# Minibinder substitutions against a Fis family transcriptional regulator

The target was a Fis family transcriptional regulator from Gammaproteobacteria.

Target sequence: MRKTDKKRERDIIRALTELCEAAKLDHPGFIWLTHEVNYQRFPQSLQVTLVFAESVNDAQMAEQFRALLSDVQAALQPVIGISLPAAQIAACREHRLH

Starting binder sequence: SEAEVEALYRRLSRGLRRLPPRVRRRLRRAAREGDPRLARRVSRRAYRRVAPESLRQVAARLEPDGLRVGLLLRLGGENYLFSFDLPASDARQR

In silico complex, binder last:
């Protein structure tokens, strides 16, 4: 990993961690956030997934997703230099394994 | 489809119950030590064999009483997260 990629990863993690903590307080159905990235294809490979509780129905998830979409974009813009396209931000529900 | 998701849920649940003893010990150690990177790495290796076509990412996070591991899968153009807990102590198994 190049020095610039290490800095990018640290900055992305910091921004998304701060966003995730705020989102947990503001959105009861939101549980956690994950990201994946390939720095050989940056920033178009950056994917962010917002994860919601199993109890959240589709309408609730869509509403919360819309509320958080711009927050994700705003959190990442200073780090990646662009507004992350909505197509690179997804939502899903958590399914608990037993 | 709903049937495909249910089949995947059953396969992943069986995979969790059938973890080899060495893998289970490493996951228990990760939970005991609060080490999400180890939990993620061990879980990714184990689940790559269970759902190789669908597994996109493995995530793990600290919880007050252990770790939670998330398996991000893509099925039919949709993402699904399946998760399980790794308690830091045997008394807190779920």

All structures and binding effects described here were computed predictions, not experimental measurements.

## Candidate 1: Y9R

The predicted effect of Y9R on binding was favorable. In the binder's first helix, Y9 had rested against target L97 and hydrogen bonded to the backbone of target R96. The arginine only grazed those residues, so its own contacts did not explain the gain.

Elsewhere on the helix, binder V5 came into contact with target H95, and binder S13 formed a hydrogen bond to the backbone of target H98. Replacing a rigid ring with a flexible side chain may have let the helix settle against the target's C-terminal tail. Y9R was carried forward, making this design the baseline for comparison.

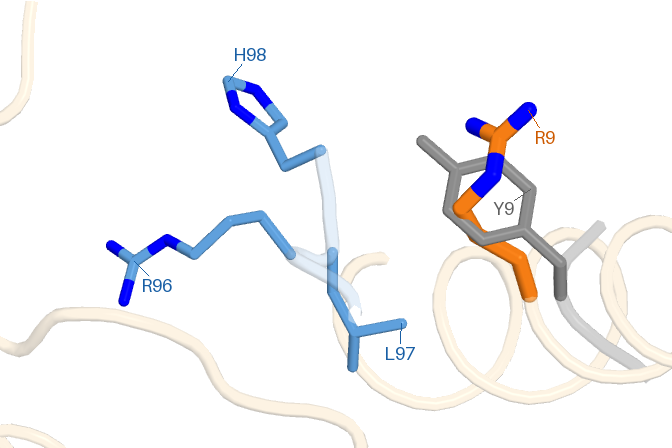
Y9R is shown with the old side chain in gray, the new one in orange and target residues R96, L97 and H98 in blue. Here and below, any dashes link polar atoms that lie close in one sampled model; some don't hold up in repeat predictions, and the text doesn't count them.

## Candidate 2: G70D

Given G70D, the binder was expected to bind the target worse. G70, in its second strand, had made only faint contact with target W32. Aspartate reached that ring but also put a negative charge beside target E94, a plausible source of the penalty. Binder R61 gained a salt bridge to E94 and no longer sat close to the like charge of target K24, while binder R61 and S13 lost their hydrogen bonds to the target backbone. Glycine stayed.

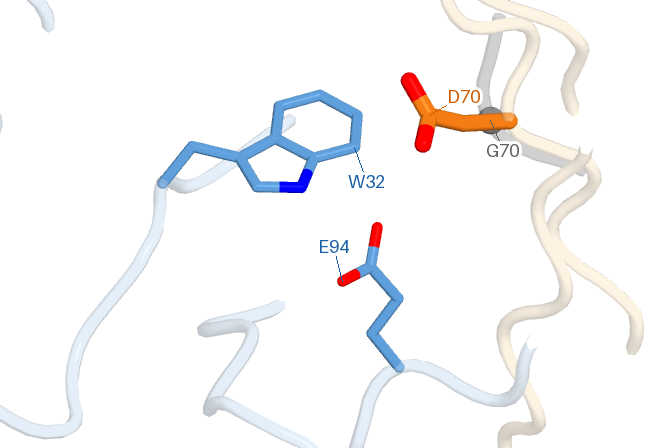
G70D is shown with target residues W32 and E94.

## Candidate 3: N79H

The N79H variant was predicted to bind about as tightly as the baseline. N79, in the binder's third strand, had brushed target A90 and C92. Histidine sat more firmly against A90, and binder R56 picked up side-chain packing with target E36. These additions apparently offered too little to matter, and the substitution was not kept.

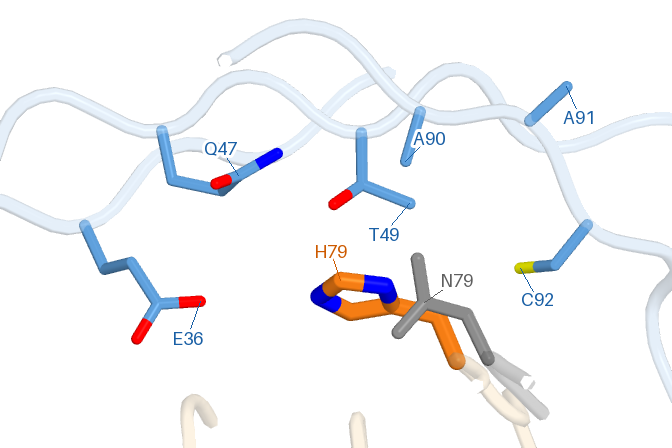
N79H appears with target residues including E36, A90 and C92.

## Candidate 4: L72S

The computed effect of L72S on binding was detrimental. From the binder's second strand, L72 had lightly touched target T34, E36, T49 and C92, whereas serine made no lasting contact. Binder Q57 also lost its hydrogen bond to the backbone of target H35, although binder R17 gained one to the backbone of target H98. Even a loosely fitting leucine may have filled space that a small polar residue left open. L72 was retained.

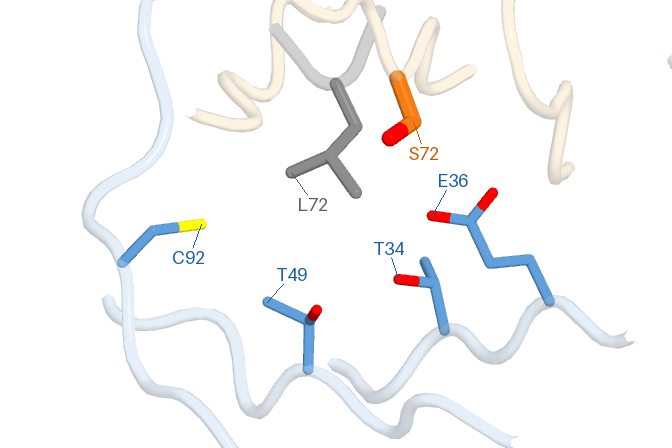
L72S is drawn with target residues T34, E36, T49 and C92.

## Candidate 5: S13T

With S13T, the binder was expected to bind no differently. Serine at this first-helix position had hydrogen bonded to the backbone of target H98. Threonine also carries a hydroxyl, but it merely skimmed target L97 and H98. Losing the bond at no apparent cost suggested that it contributed little. The baseline was unchanged.

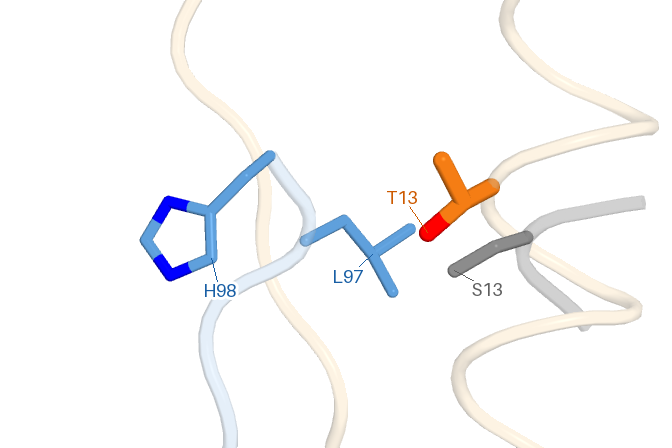
S13T is shown with target residues L97 and H98.

## Candidate 6: S83Q

The S83Q variant roughly matched the baseline in predicted affinity. S83, in the binder's third strand, had hydrogen bonded to target E94 and R96 while its backbone paired with target H95 and L97. Glutamine lost the bonds to E94 and R96 but still lay against E94 and preserved the pairing. Binder R68 also ceased to sit near the like charge of target R96. The main-chain bonds probably mattered more here than the serine hydroxyl. S83Q was not adopted.

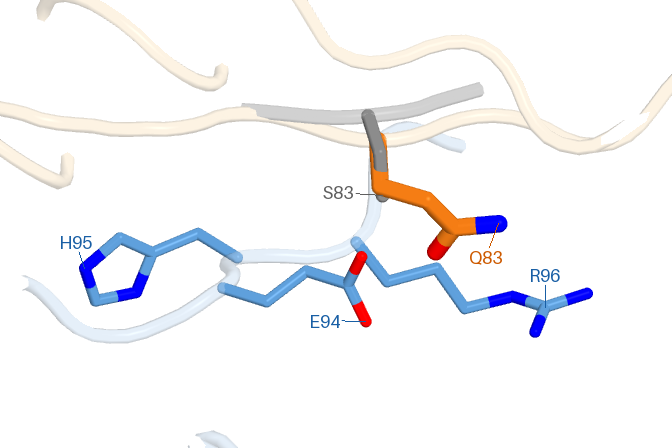
S83Q appears with target residues E94, H95 and R96.

## Candidate 7: S13R

The modelled effect of S13R on binding was neutral. Arginine exchanged the serine's hydrogen bond to the backbone of target H98 for one to the backbone of target L97. This helix position evidently had room for a long, charged side chain but drew no advantage from it, so serine remained.

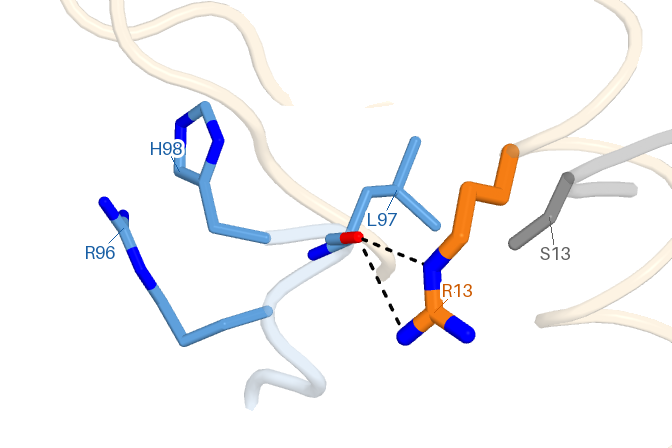
S13R is drawn with target residues R96, L97 and H98.

## Candidate 8: L81F

Given L81F, the binder was expected to bind the target better. L81, in the third strand, had nestled against target W32, V51 and E94 while its backbone hydrogen bonded to that of target H95. Phenylalanine kept the same partners, and binder R56 gained packing against target E36.

With the partners of position 81 unchanged, the likely difference was fit. A broad aromatic ring can cover more of a surface formed by tryptophan, valine and the nonpolar stem of a glutamate than leucine can. L81F joined Y9R in the baseline.

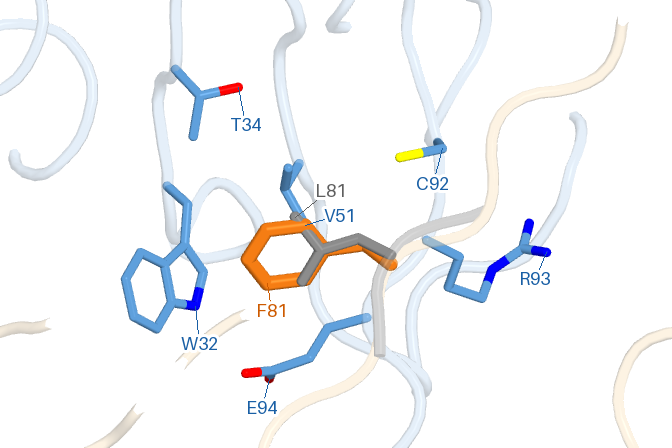
L81F is shown with target residues including W32, V51 and E94.

## Candidate 9: R56E

The R56E variant was predicted to bind less tightly than the baseline. R56, in the binder's first strand, had lain against target E36, and in the starting design the pair had formed a salt bridge. Glutamate placed a negative charge next to that acidic residue, making repulsion the simplest explanation. Arginine was kept.

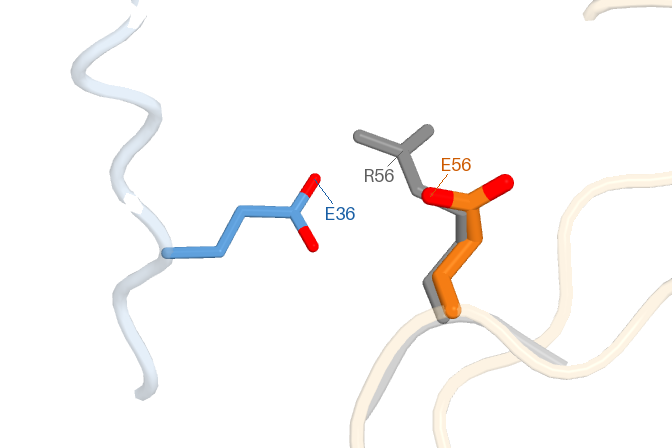
R56E appears with target residue E36.

## Candidate 10: V5A

V5A had a neutral effect on computed binding. Valine in the first helix had leaned on target H95, which the shorter alanine hardly reached. A salt bridge between binder R9 and target E54, present in the baseline model by this stage, also disappeared. Neither interaction seemed essential, and the baseline kept V5.

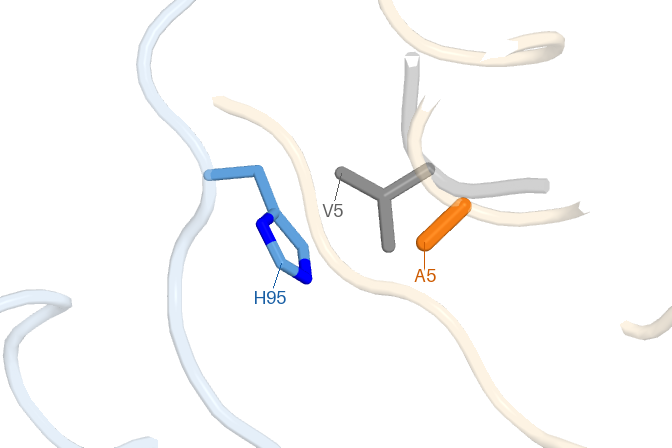
V5A is drawn with target residue H95.

## Candidate 11: S83E

With S83E, the binder was expected to bind the target worse. Glutamate preserved the third strand's backbone pairing with target H95 and L97, and it both contacted target R96 and formed a salt bridge with it. However, it replaced the serine's hydrogen bond to target E94 with a meeting of negative charges, and binder R68 lost its salt bridge to E94.

The similarly sized but uncharged glutamine had been tolerated here, which pointed to charge as the problem. S83E was dropped.

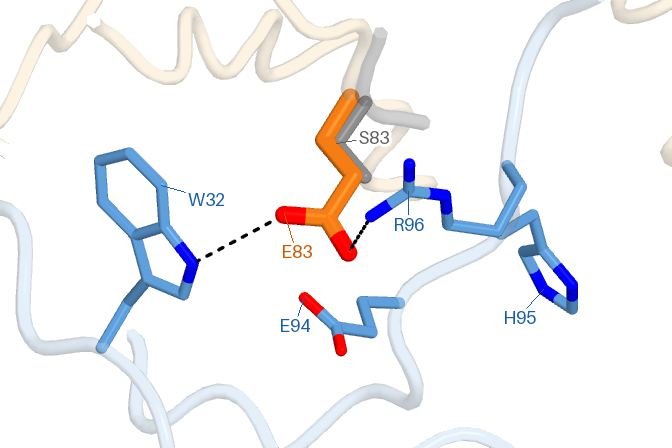
S83E is shown with target residues W32, E94, H95 and R96.

## Candidate 12: R68T

The R68T variant was modelled as binding about as tightly as the baseline. R68, in the second strand, had touched target W32 and R96 and formed a salt bridge with target E94, at the price of sitting near the positive charge of R96. Threonine kept only the W32 contact. Removing an attraction and a repulsion together may have evened out, which also suggested that the lost salt bridge alone did not account for S83E. R68 stayed.

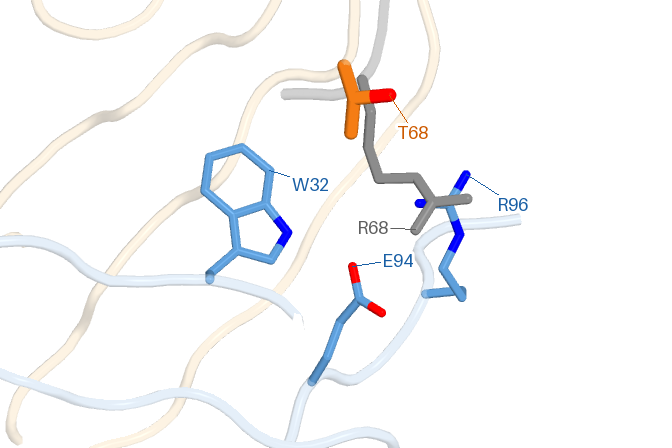
R68T appears with target residues W32, E94 and R96.

## Candidate 13: R9L

The predicted effect of R9L on binding was neutral. In the baseline, binder R9 formed a salt bridge with target E54 and a hydrogen bond to the backbone of target R96. Leucine gave these up for a hydrophobic contact with target L97. That may have been an even trade, and it implied that this helix position did not require a positive charge. Arginine remained.

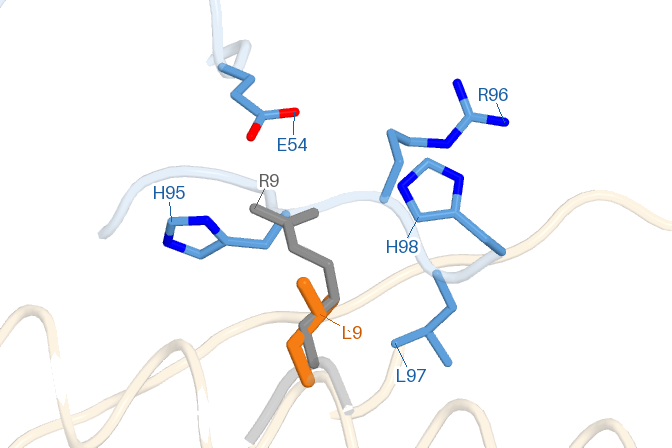
R9L is drawn with target residues including E54, R96 and L97.

## Candidate 14: A59S

Given A59S, the binder was expected to bind much as before. A59, in the first strand, had sat against target W32. Serine maintained that contact and added a hydrogen bond to the same residue. A hydroxyl must shed water to enter an interface, and that cost may have cancelled the benefit. The substitution was not carried forward.

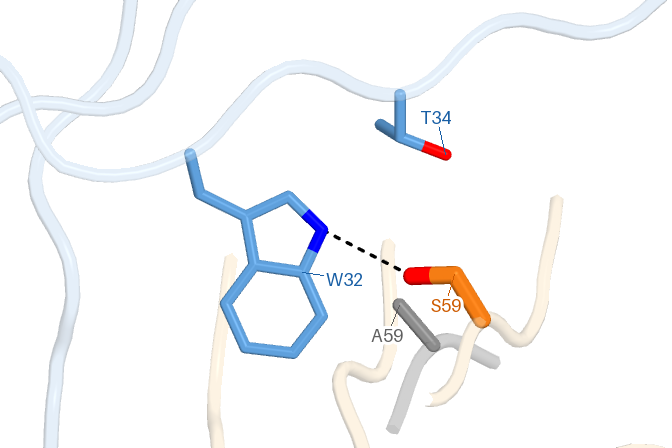
A59S is shown with target residues W32 and T34.

## Candidate 15: R9Q

The R9Q variant was about level with the baseline in predicted affinity. Glutamine retained the hydrogen bond to the backbone of target R96 but lost the salt bridge to target E54. Since arginine, leucine and glutamine performed alike, the earlier gain from Y9R may have owed more to removing tyrosine than to adding arginine. The baseline kept R9.

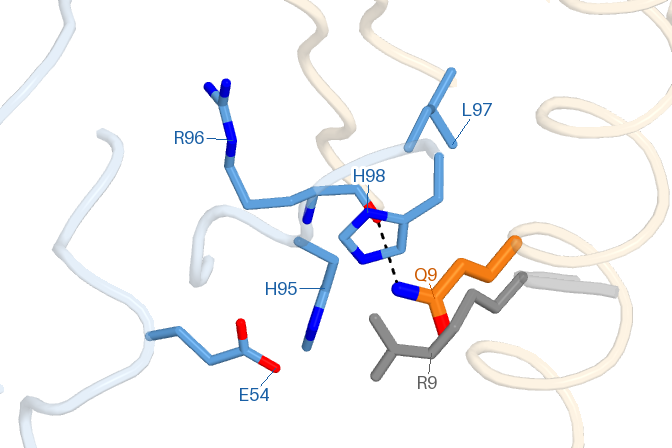
R9Q appears with target residues including E54 and R96.

## Candidate 16: D85E

The computed effect of D85E on binding was neutral. Both acidic side chains formed a salt bridge from the binder's third strand to target R96, so the extra length appeared easy to accommodate. Binder S83 lost its hydrogen bond to R96, a loss that had also been tolerated with S83Q. Aspartate stayed.

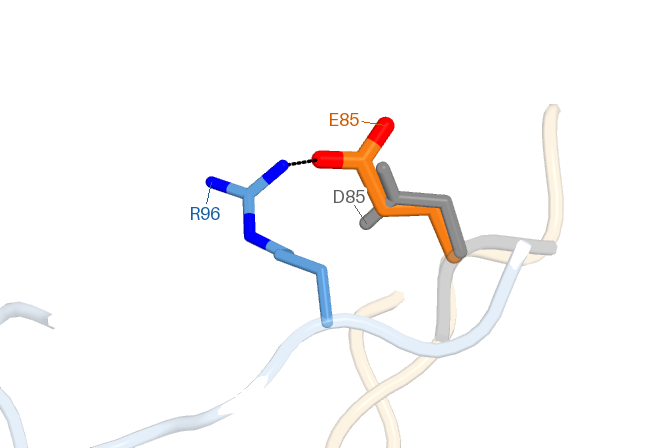
D85E is drawn with target residue R96.

## Candidate 17: S13I

With S13I, the binder was expected to bind no differently. In the current baseline model, S13 only brushed target L97 and H98. Isoleucine made a fuller hydrophobic contact with L97, without apparent benefit. Polar, charged and hydrophobic replacements had all been neutral, suggesting a permissive position at the edge of the interface. S13 was retained.

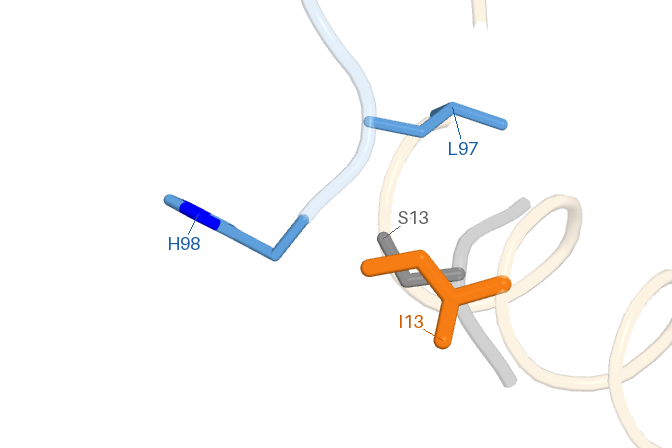
S13I is shown with target residues L97 and H98.

## Candidate 18: F81I

The F81I variant was predicted to bind far less tightly than the baseline. Isoleucine preserved the backbone bond to target H95 and the contact with target V51, and it picked up target C92. It lost the phenylalanine's contacts with target W32 and E94, however, and binder R56 lost its packing against target E36.

Hydrophobicity alone was apparently insufficient. Both leucine and phenylalanine had reached W32 and E94, whereas isoleucine, which branches closer to the backbone, probably had the wrong shape to span this patch. F81 stayed.

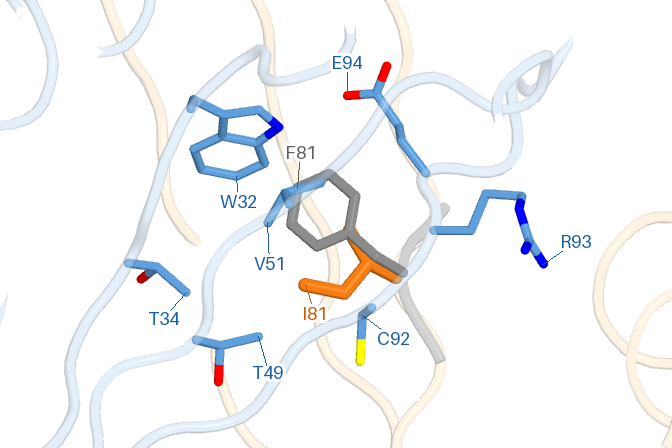
F81I appears with target residues including W32, V51, C92 and E94.

## Candidate 19: N79P

The modelled effect of N79P on binding was favorable. By this stage binder N79 rested against target C92, and proline did the same. The new contacts arose in the binder's second strand, where L72 settled against target E36 and R74 hydrogen bonded to target T49.

Proline restricts backbone motion, so it may have held this part of the third strand in a shape that brought the neighboring strand closer to the target. Such an indirect effect would fit the neutral result for histidine, which imposes no comparable restraint. N79P was carried forward.

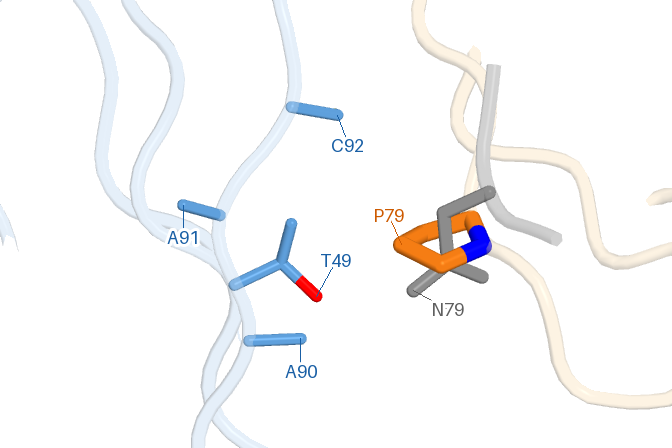
N79P is drawn with target residues T49, A90, A91 and C92.

## The resulting design

The best design overall combined Y9R, L81F and N79P. It was predicted to bind far better than the starting binder, and its interface was modelled with confidence.

Final binder sequence: SEAEVEALRRRLSRGLRRLPPRVRRRLRRAAREGDPRLARRVSRRAYRRVAPESLRQVAARLEPDGLRVGLLLRLGGEPYFFSFDLPASDARQR

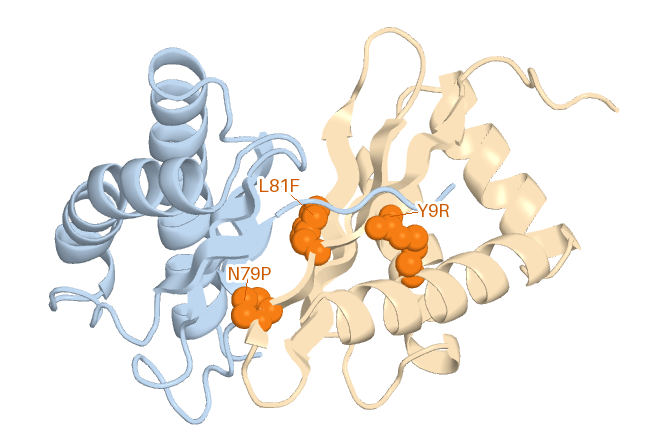
The whole final complex is shown with the target in pale blue, the binder in pale orange and the side chains that differ from the start as orange spheres.

## What the predictions favored for this target

The modelled interface centered on the binder's third strand, where positions 81 and 83 paired backbone to backbone with target H95 and L97. Position 81 was especially sensitive to shape. Phenylalanine did best against target W32, V51 and E94, leucine did less well, and isoleucine did far worse than phenylalanine. Binder L12, F82 and F84 supplied hydrophobic contacts around target L97, although none of them was varied.

The predictions also favored proline at binder position 79, leucine over serine at 72, glycine over aspartate at 70, arginine over glutamate at 56, and an uncharged polar residue at 83. Either acidic residue served at 85, opposite target R96. Binder positions 5, 13, 59 and 68 tolerated the replacements tried, and position 9 did about equally well with arginine, leucine or glutamine once tyrosine was gone.

The main thing to avoid was negative charge near target E36 or E94. Acidic substitutions at binder positions 56, 70 and 83 all weakened predicted binding, even when a new salt bridge came with them.